# Substitutions in a minibinder against a DUF930 domain-containing protein

The target is a DUF930 domain-containing protein.

Target sequence: MRRNLPALVLGLAALLPLAGTPGARELTPAEKRVLPYTGELPLCGDPAVLARVANQFAEKEAQFWNSDLTIVEYERIHPLAYKPWGLDMIPRRYCTATATLSNSRRHRVDYSVREDMDFLGNGWGVEFCVQGLDRNWAFAPACRMARP

Starting binder sequence: GEEELLEEMRKDFEKALKEVDEIDKKNPELFPKEFEKKMIKFLKKHGIEVKEGDEEKLFKIVMEIQDLLFDFEQENQ

This is the structural model for those sequences.
Amino acid sequence: MRRNLPALVLGLAALLPLAGTPGARELTPAEKRVLPYTGELPLCGDPAVLARVANQFAEKEAQFWNSDLTIVEYERIHPLAYKPWGLDMIPRRYCTATATLSNSRRHRVDYSVREDMDFLGNGWGVEFCVQGLDRNWAFAPACRMARP
Amino acid sequence: GEEELLEEMRKDFEKALKEVDEIDKKNPELFPKEFEKKMIKFLKKHGIEVKEGDEEKLFKIVMEIQDLLFDFEQENQ
Repeated sequence: MRRNLPALVLGLAALLPLAGTPGARELTPAEKRVLPYTGELPLCGDPAVLARVANQFAEKEAQFWNSDLTIVEYERIHPLAYKPWGLDMIPRRYCTATATLSNSRRHRVDYSVREDMDFLGNGWGVEFCVQGLDRNWAFAPACRMARP
Repeated sequence: GEEELLEEMRKDFEKALKEVDEIDKKNPELFPKEFEKKMIKFLKKHGIEVKEGDEEKLFKIVMEIQDLLFDFEQENQ
């Protein structure tokens, strides 16, 4: 029944590097024509994503509030949306989590991963909003920008 | 009372999100439809109707519920 399978497998192995691998959503024909973006974004729980949110949070706290608060732990990480054709036509993955800060308080963090175009190729960046920090009320409109 | 209803809603919401999270990890191409289905089902159980395809209304309501439940959880810490 499957008498010639070994020869076929060996014959094709050297040529398969050109085949696409699973892992990225395939673009529609319209997306391929109009946008240079790939739509390839890390998942919400990717350690690199979480580290960038934590680093940018710590930098903002220090710069704007003279605060040494940091994010220590994430839990309940969930995707909310993936929009390859958002309002600004930039691919985005929207996420939420519960963050524990260095003062032991827990806060909802809404964050997104945005595809970036740069001189050397496509990358990604993060945007985020930590819910419930009262001293930030004057500058908290950014929470809307972190949501779908 | 209202507190019991919010606690039930919180549990249902977290369950639906965990189910969608698993789909995104294993079969990400199914995420948009499965998220819509599970959120509409969750909302209907809690008295909120959103039609299939009304994605903007769906996300707005889901985010409002997330904020409501977070505030509720903070009051009970």

Nothing here rests on a binding measurement: structures and outcomes are all predictions.

## Binder helix 3 and its neighbours

For binding to the target, the binder substitution Q66L is predicted to be neutral. It trades a polar amide in helix 3 for a hydrophobic side chain, but neither version can be placed reliably on the target. The starting design remains the reference, the best design so far, on which each variant is built and against which it is judged.

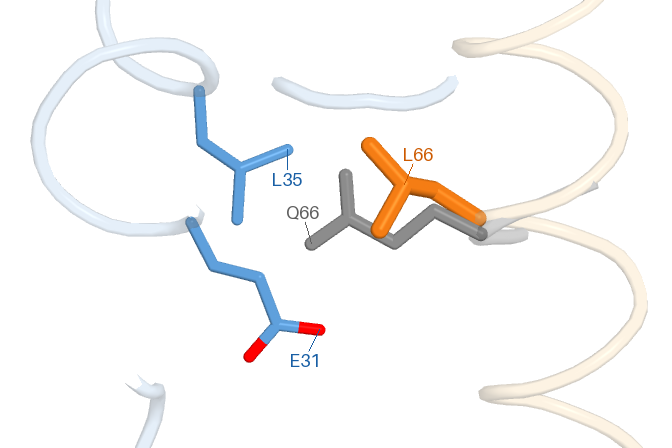
Q66L near target Glu31 and Leu35, with the old binder laid onto the new pose (old side chain gray, new one orange, target residues blue). In every panel, a dashed line is a polar contact in that particular model; some don't hold up in repeat predictions, and the text doesn't count them.

By the model's reckoning, the E73D variant is a weaker binder than the reference. Aspartate keeps the negative charge in helix 3 but shortens its reach. With both poses uncertain, no contact can be blamed.

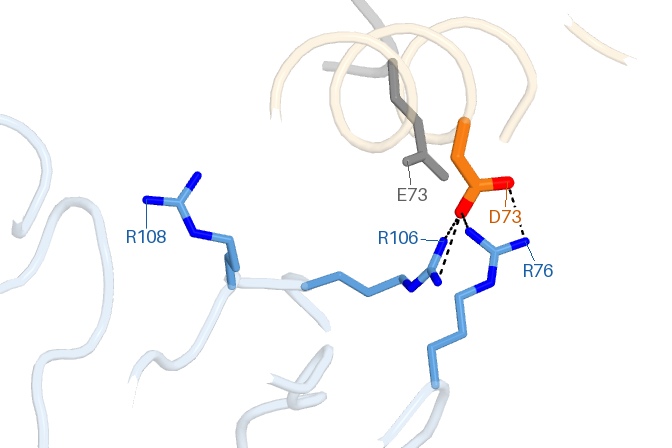
E73D with target Arg76, Arg106 and Arg108.

From what the model says, pairing F31L with F59L likely has no effect on binding. Aromatic rings in helices 2 and 3 become smaller aliphatic groups. The binder still lacks a settled pose, so this says little about their value in a formed interface.

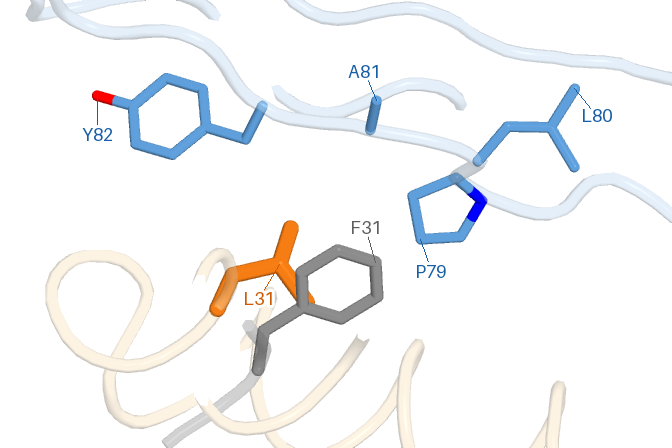
F31L with target Pro79, Leu80, Ala81 and Tyr82.

Together, D21I and D67E are detrimental to predicted binding. One removes a charge from helix 1, and the other lengthens an acidic side chain in helix 3. Their effects cannot be separated, and there are no dependable contacts to consult.

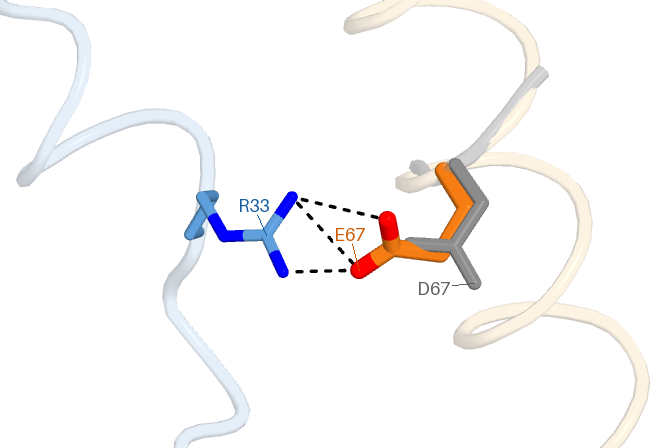
D67E near target Arg33, with the old binder laid onto the new pose.

The model rates the variant carrying Q74A and Q77W a weaker binder than the reference. Glutamines near the end of helix 3 and in the terminal loop give way to a small and a bulky hydrophobic residue. Docking remains uncertain, leaving the loss unexplained.

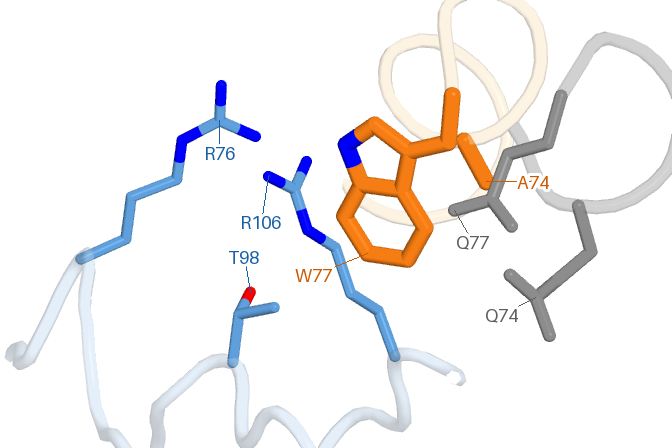
Q74A and Q77W with target Arg76, Thr98 and Arg106.

According to the model, Q66D likely leaves binding unchanged. A negative charge at this helix 3 position does no more than leucine to define a pose.

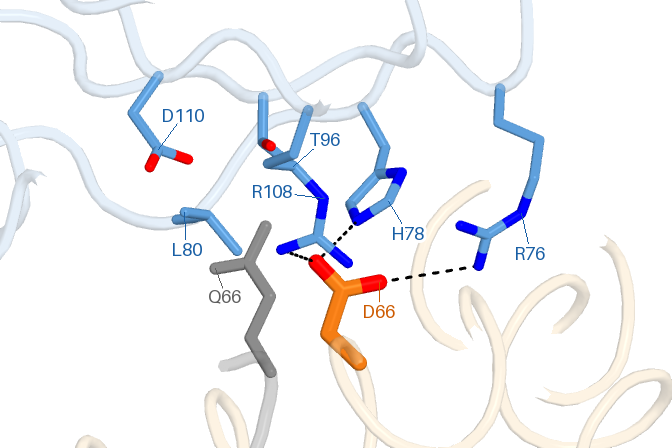
Q66D with target Arg76, His78, Leu80, Thr96, Arg108 and Asp110.

## Binder helices 1 and 2 and the N-terminus

For predicted binding, V20L is highly beneficial, and this variant becomes the reference. The binder now takes a well-defined pose, although Leu20 in helix 1 only grazes target Pro79. So light a contact hardly explains the gain. Leucine is larger than valine and more at home in a helix, so it may help the binder hold a shape that fits.

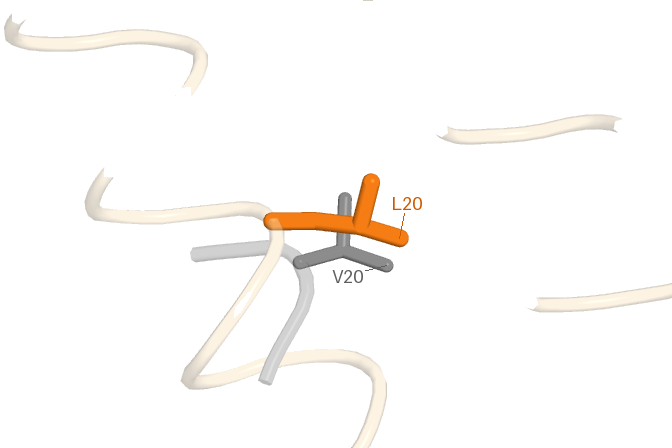
V20L, with no target residue near enough to draw.

As the model sees it, the F31W variant is a far weaker binder than the reference. Phe31 in helix 2 rests against target Pro79, Leu80 and Ala81, a hydrophobic stretch of strand. With tryptophan there is no longer a reliable pose, which suggests that the larger ring does not fit there.

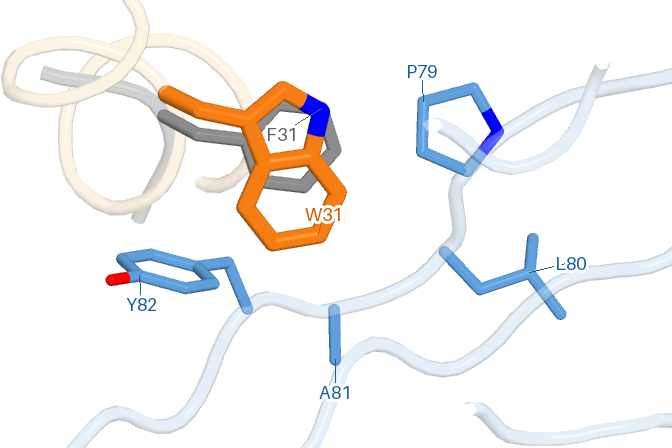
F31W laid onto the earlier design's pose, with target Pro79, Leu80, Ala81 and Tyr82.

The calculations suggest that F31M likely diminishes binding sharply. Methionine keeps target Pro79 and reaches Tyr82, but gives up Leu80 and Ala81. The pose shifts: binder Asp21 stops leaning on target His78, and binder Phe70 moves from target Arg108 toward Thr98 and Arg106. Since both a larger ring and a flexible chain fare badly, the docked binder seems to depend on phenylalanine's particular shape.

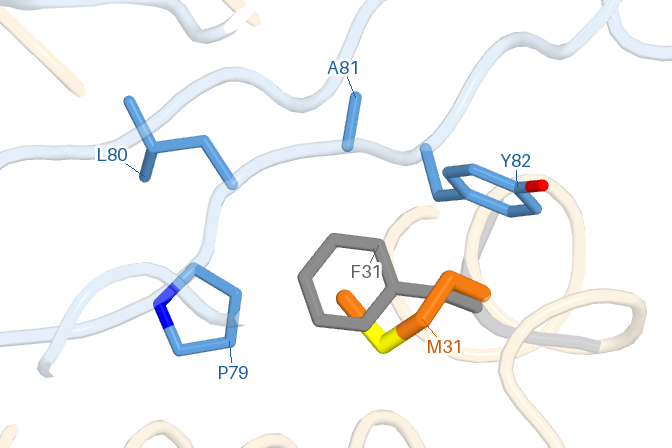
F31M with target Pro79, Leu80, Ala81 and Tyr82, the old binder laid onto the new pose.

L5E is neutral for modelled binding. Neither residue at this early helix 1 position keeps contact with the target, which probably explains why the added charge is tolerated. It is not carried forward.

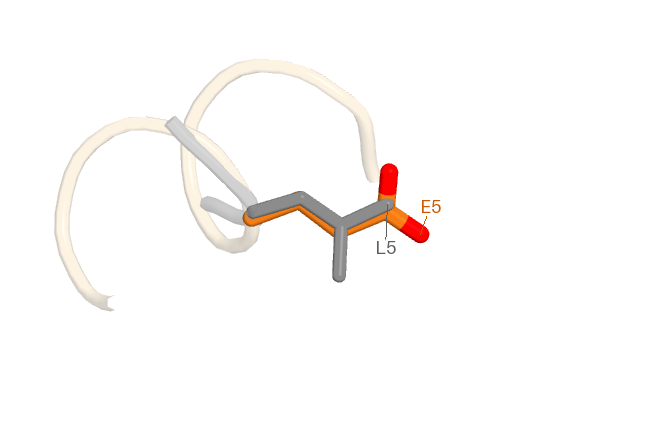
L5E, with no target residue within drawing range.

The G1S variant is computed to be about as good a binder as the reference. The N-terminal residue makes no lasting target contact as either glycine or serine, and glycine stays.

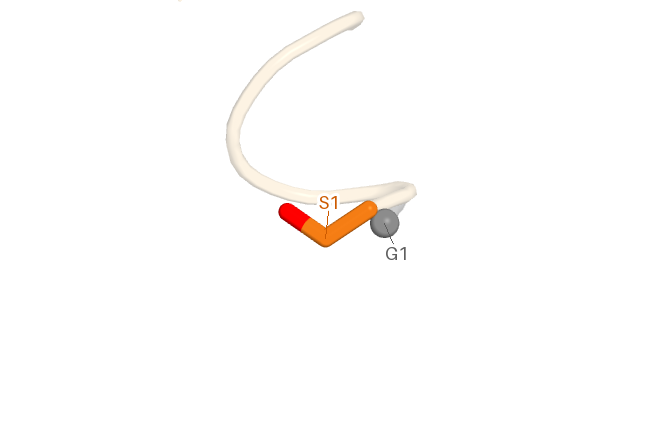
G1S with the old binder laid onto the new pose and no target residue close enough to show.

## The acidic residues of binder helix 3

From what the model says, E73W likely diminishes binding. Binder Glu73 forms a salt bridge with target Arg76. Tryptophan instead lies across target Glu75, Arg76, Thr98 and Arg106, and binder Phe70 also picks up Thr98. The broader contact apparently does not repay the lost charge pair.

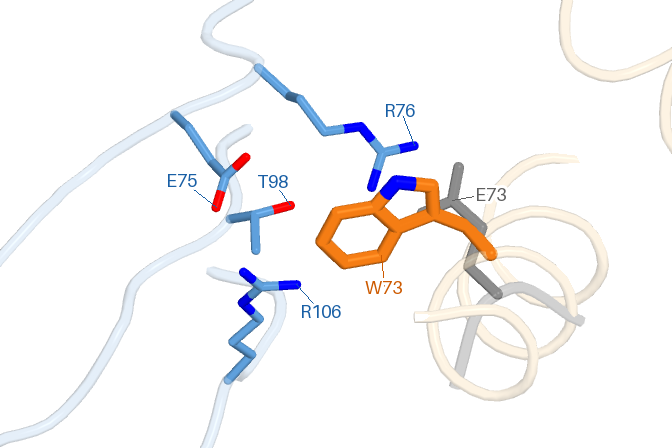
E73W with target Glu75, Arg76, Thr98 and Arg106.

For binding to the target, D67Y is predicted to be severely detrimental. Binder Asp67 forms salt bridges with target Arg108 and Arg147, whereas the tyrosine variant cannot be docked with confidence. A bulky neutral ring is presumably a poor substitute for a compact carboxylate beside these positive charges.

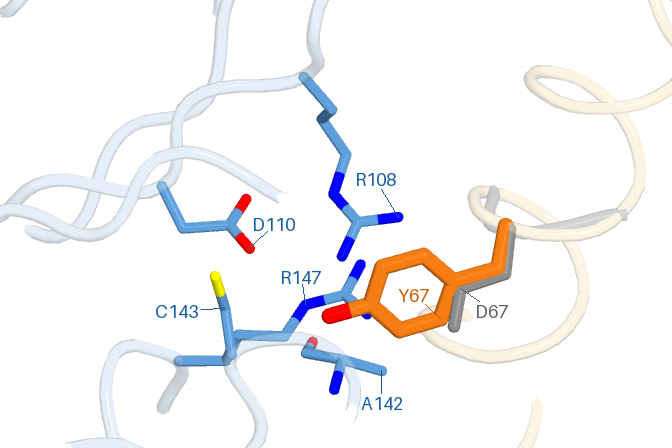
D67Y laid onto the earlier design's pose, with target Arg108, Asp110, Ala142, Cys143 and Arg147.

By the model's reckoning, the E73K variant is a much weaker binder than the reference. The partner of target Arg76 turns from negative to positive, and the pose becomes uncertain. Repulsion would explain why lysine costs more than neutral tryptophan.

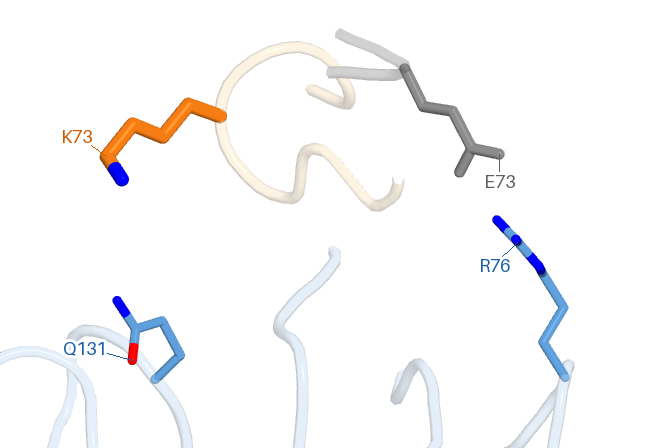
E73K laid onto the earlier design's pose, with target Arg76 and Gln131.

## Binder helix 1 at target His78

The model indicates that D21T likely weakens binding a great deal. Binder Asp21 sits against target His78 and hydrogen-bonds to it, while threonine loses both interactions and touches Pro79 instead. Its hydroxyl, closer to the backbone, may be unable to reach the histidine.

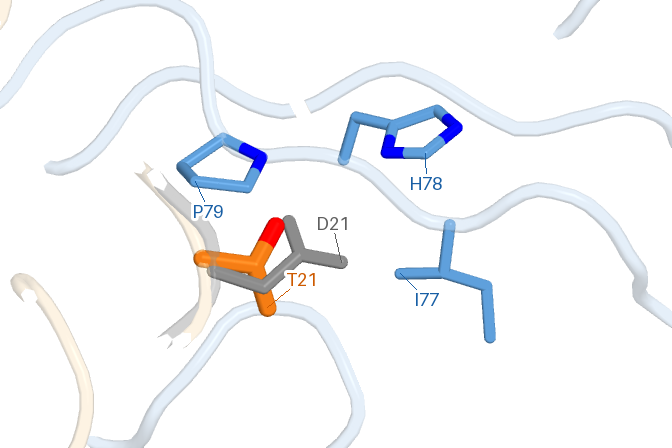
D21T with target Ile77, His78 and Pro79.

D21N is strongly detrimental to computed binding. Asparagine is nearly the same size as aspartate and can still form hydrogen bonds, yet the binder loses its defined pose. The interaction with target His78 therefore seems to need the charged carboxylate itself.

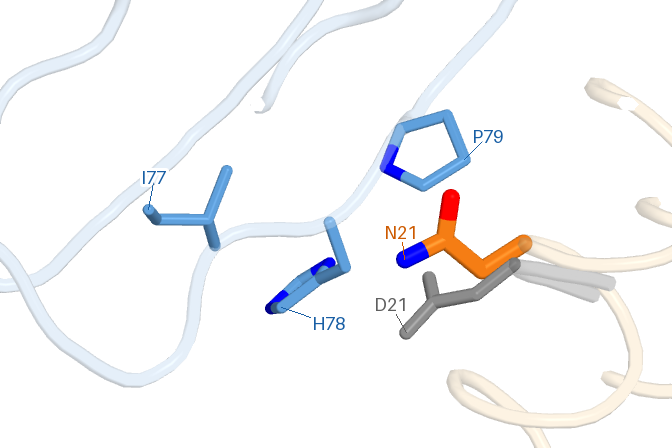
D21N with target Ile77, His78 and Pro79.

## Binder helix 3 along the target's strands

The model rates the variant carrying K60E and Q66L a far stronger binder than the reference, which it replaces. Binder Gln66 hydrogen-bonds to target Thr96 and lies against Thr96 and Arg108. Leucine gives up the hydrogen bond, keeps the packing and adds target Leu80, a natural hydrophobic partner. Meanwhile, binder Asp67 loses its salt bridge to target Arg147.

Binder position 60 has no persistent target contact before or after, though a negative charge may suit this arginine-rich surface from a distance. Neither substitution can take sole credit: Q66L was tested alone only in the starting design, before there was a defined pose, and was neutral there.

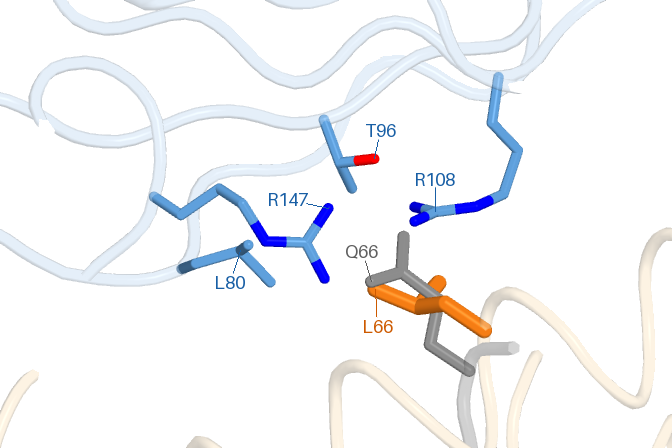
Q66L with target Leu80, Thr96, Arg108 and Arg147.

According to the model, L66Y combined with E73Q likely diminishes binding greatly. Tyrosine meets the same target residues as leucine, while glutamine turns the Arg76 salt bridge into a glancing contact. Binder Gln77 gains a hydrogen bond to target Arg106, and binder Asp21 loses its packing against target His78. The lost charge pair fits the other results at position 73, but tyrosine's bulk may also contribute.

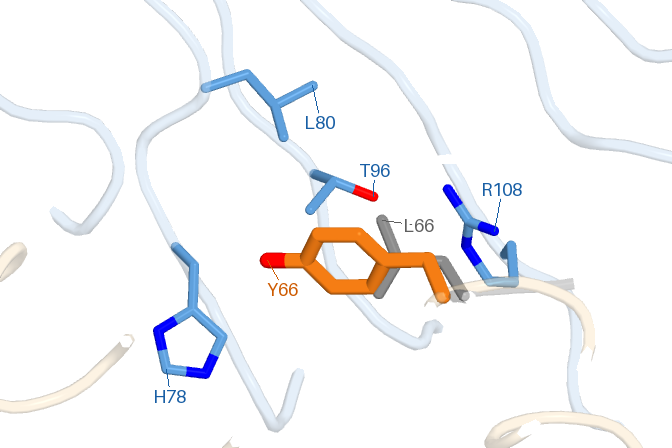
L66Y with target His78, Leu80, Thr96 and Arg108.

For predicted binding, E73R is highly detrimental. An arginine replaces the glutamate that pairs with target Arg76, and no trustworthy pose remains. As with lysine, repulsion between like charges is the probable cause.

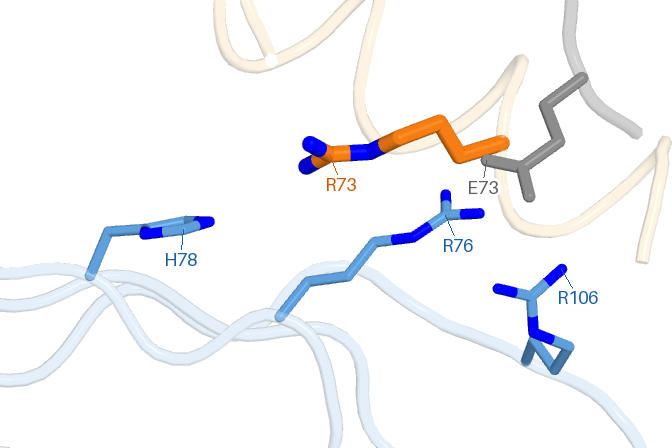
E73R laid onto the earlier design's pose, with target Arg76, His78 and Arg106.

## The interface as a whole

The best design carries V20L, K60E and Q66L and is predicted to bind far better than the start, with a confidently modelled interface.

Final binder sequence: GEEELLEEMRKDFEKALKELDEIDKKNPELFPKEFEKKMIKFLKKHGIEVKEGDEEKLFEIVMEILDLLFDFEQENQ

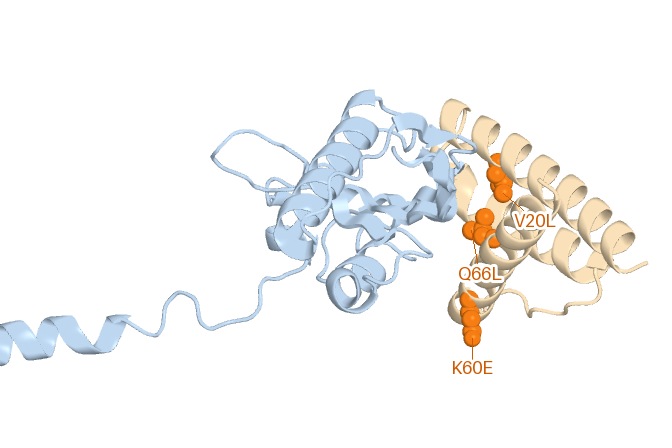
The final complex, with the target pale blue, the binder pale orange and the side chains that differ from the start as orange spheres.

The predictions favor a binder that covers the hydrophobic strand around target Leu80. Binder Phe31, Phe35, Met63 and Leu66 all meet that residue, and in the docked binder phenylalanine at 31 is much preferred to tryptophan or methionine. Further packing comes from binder Leu17 on target His78, Phe59 on Ala81 and Pro148, and Phe70 on Arg106, His107 and Arg108, although no variant isolates these contributions.

Around this patch, they favor acidic side chains: binder Asp21 for target His78, Asp67 for Arg108 and Glu73 for Arg76. Binder Asp24 adds an untested salt bridge to target Arg93. Leucine at binder position 20 is also favored despite scant contact, as is Glu60 in combination with Leu66.

The substitutions to avoid, by these predictions, are those that remove the carboxylates at 21, 67 or 73, even in exchange for more packing, or that reshape the side chain at 31. A positive charge at 73, facing target Arg76, is especially disfavored.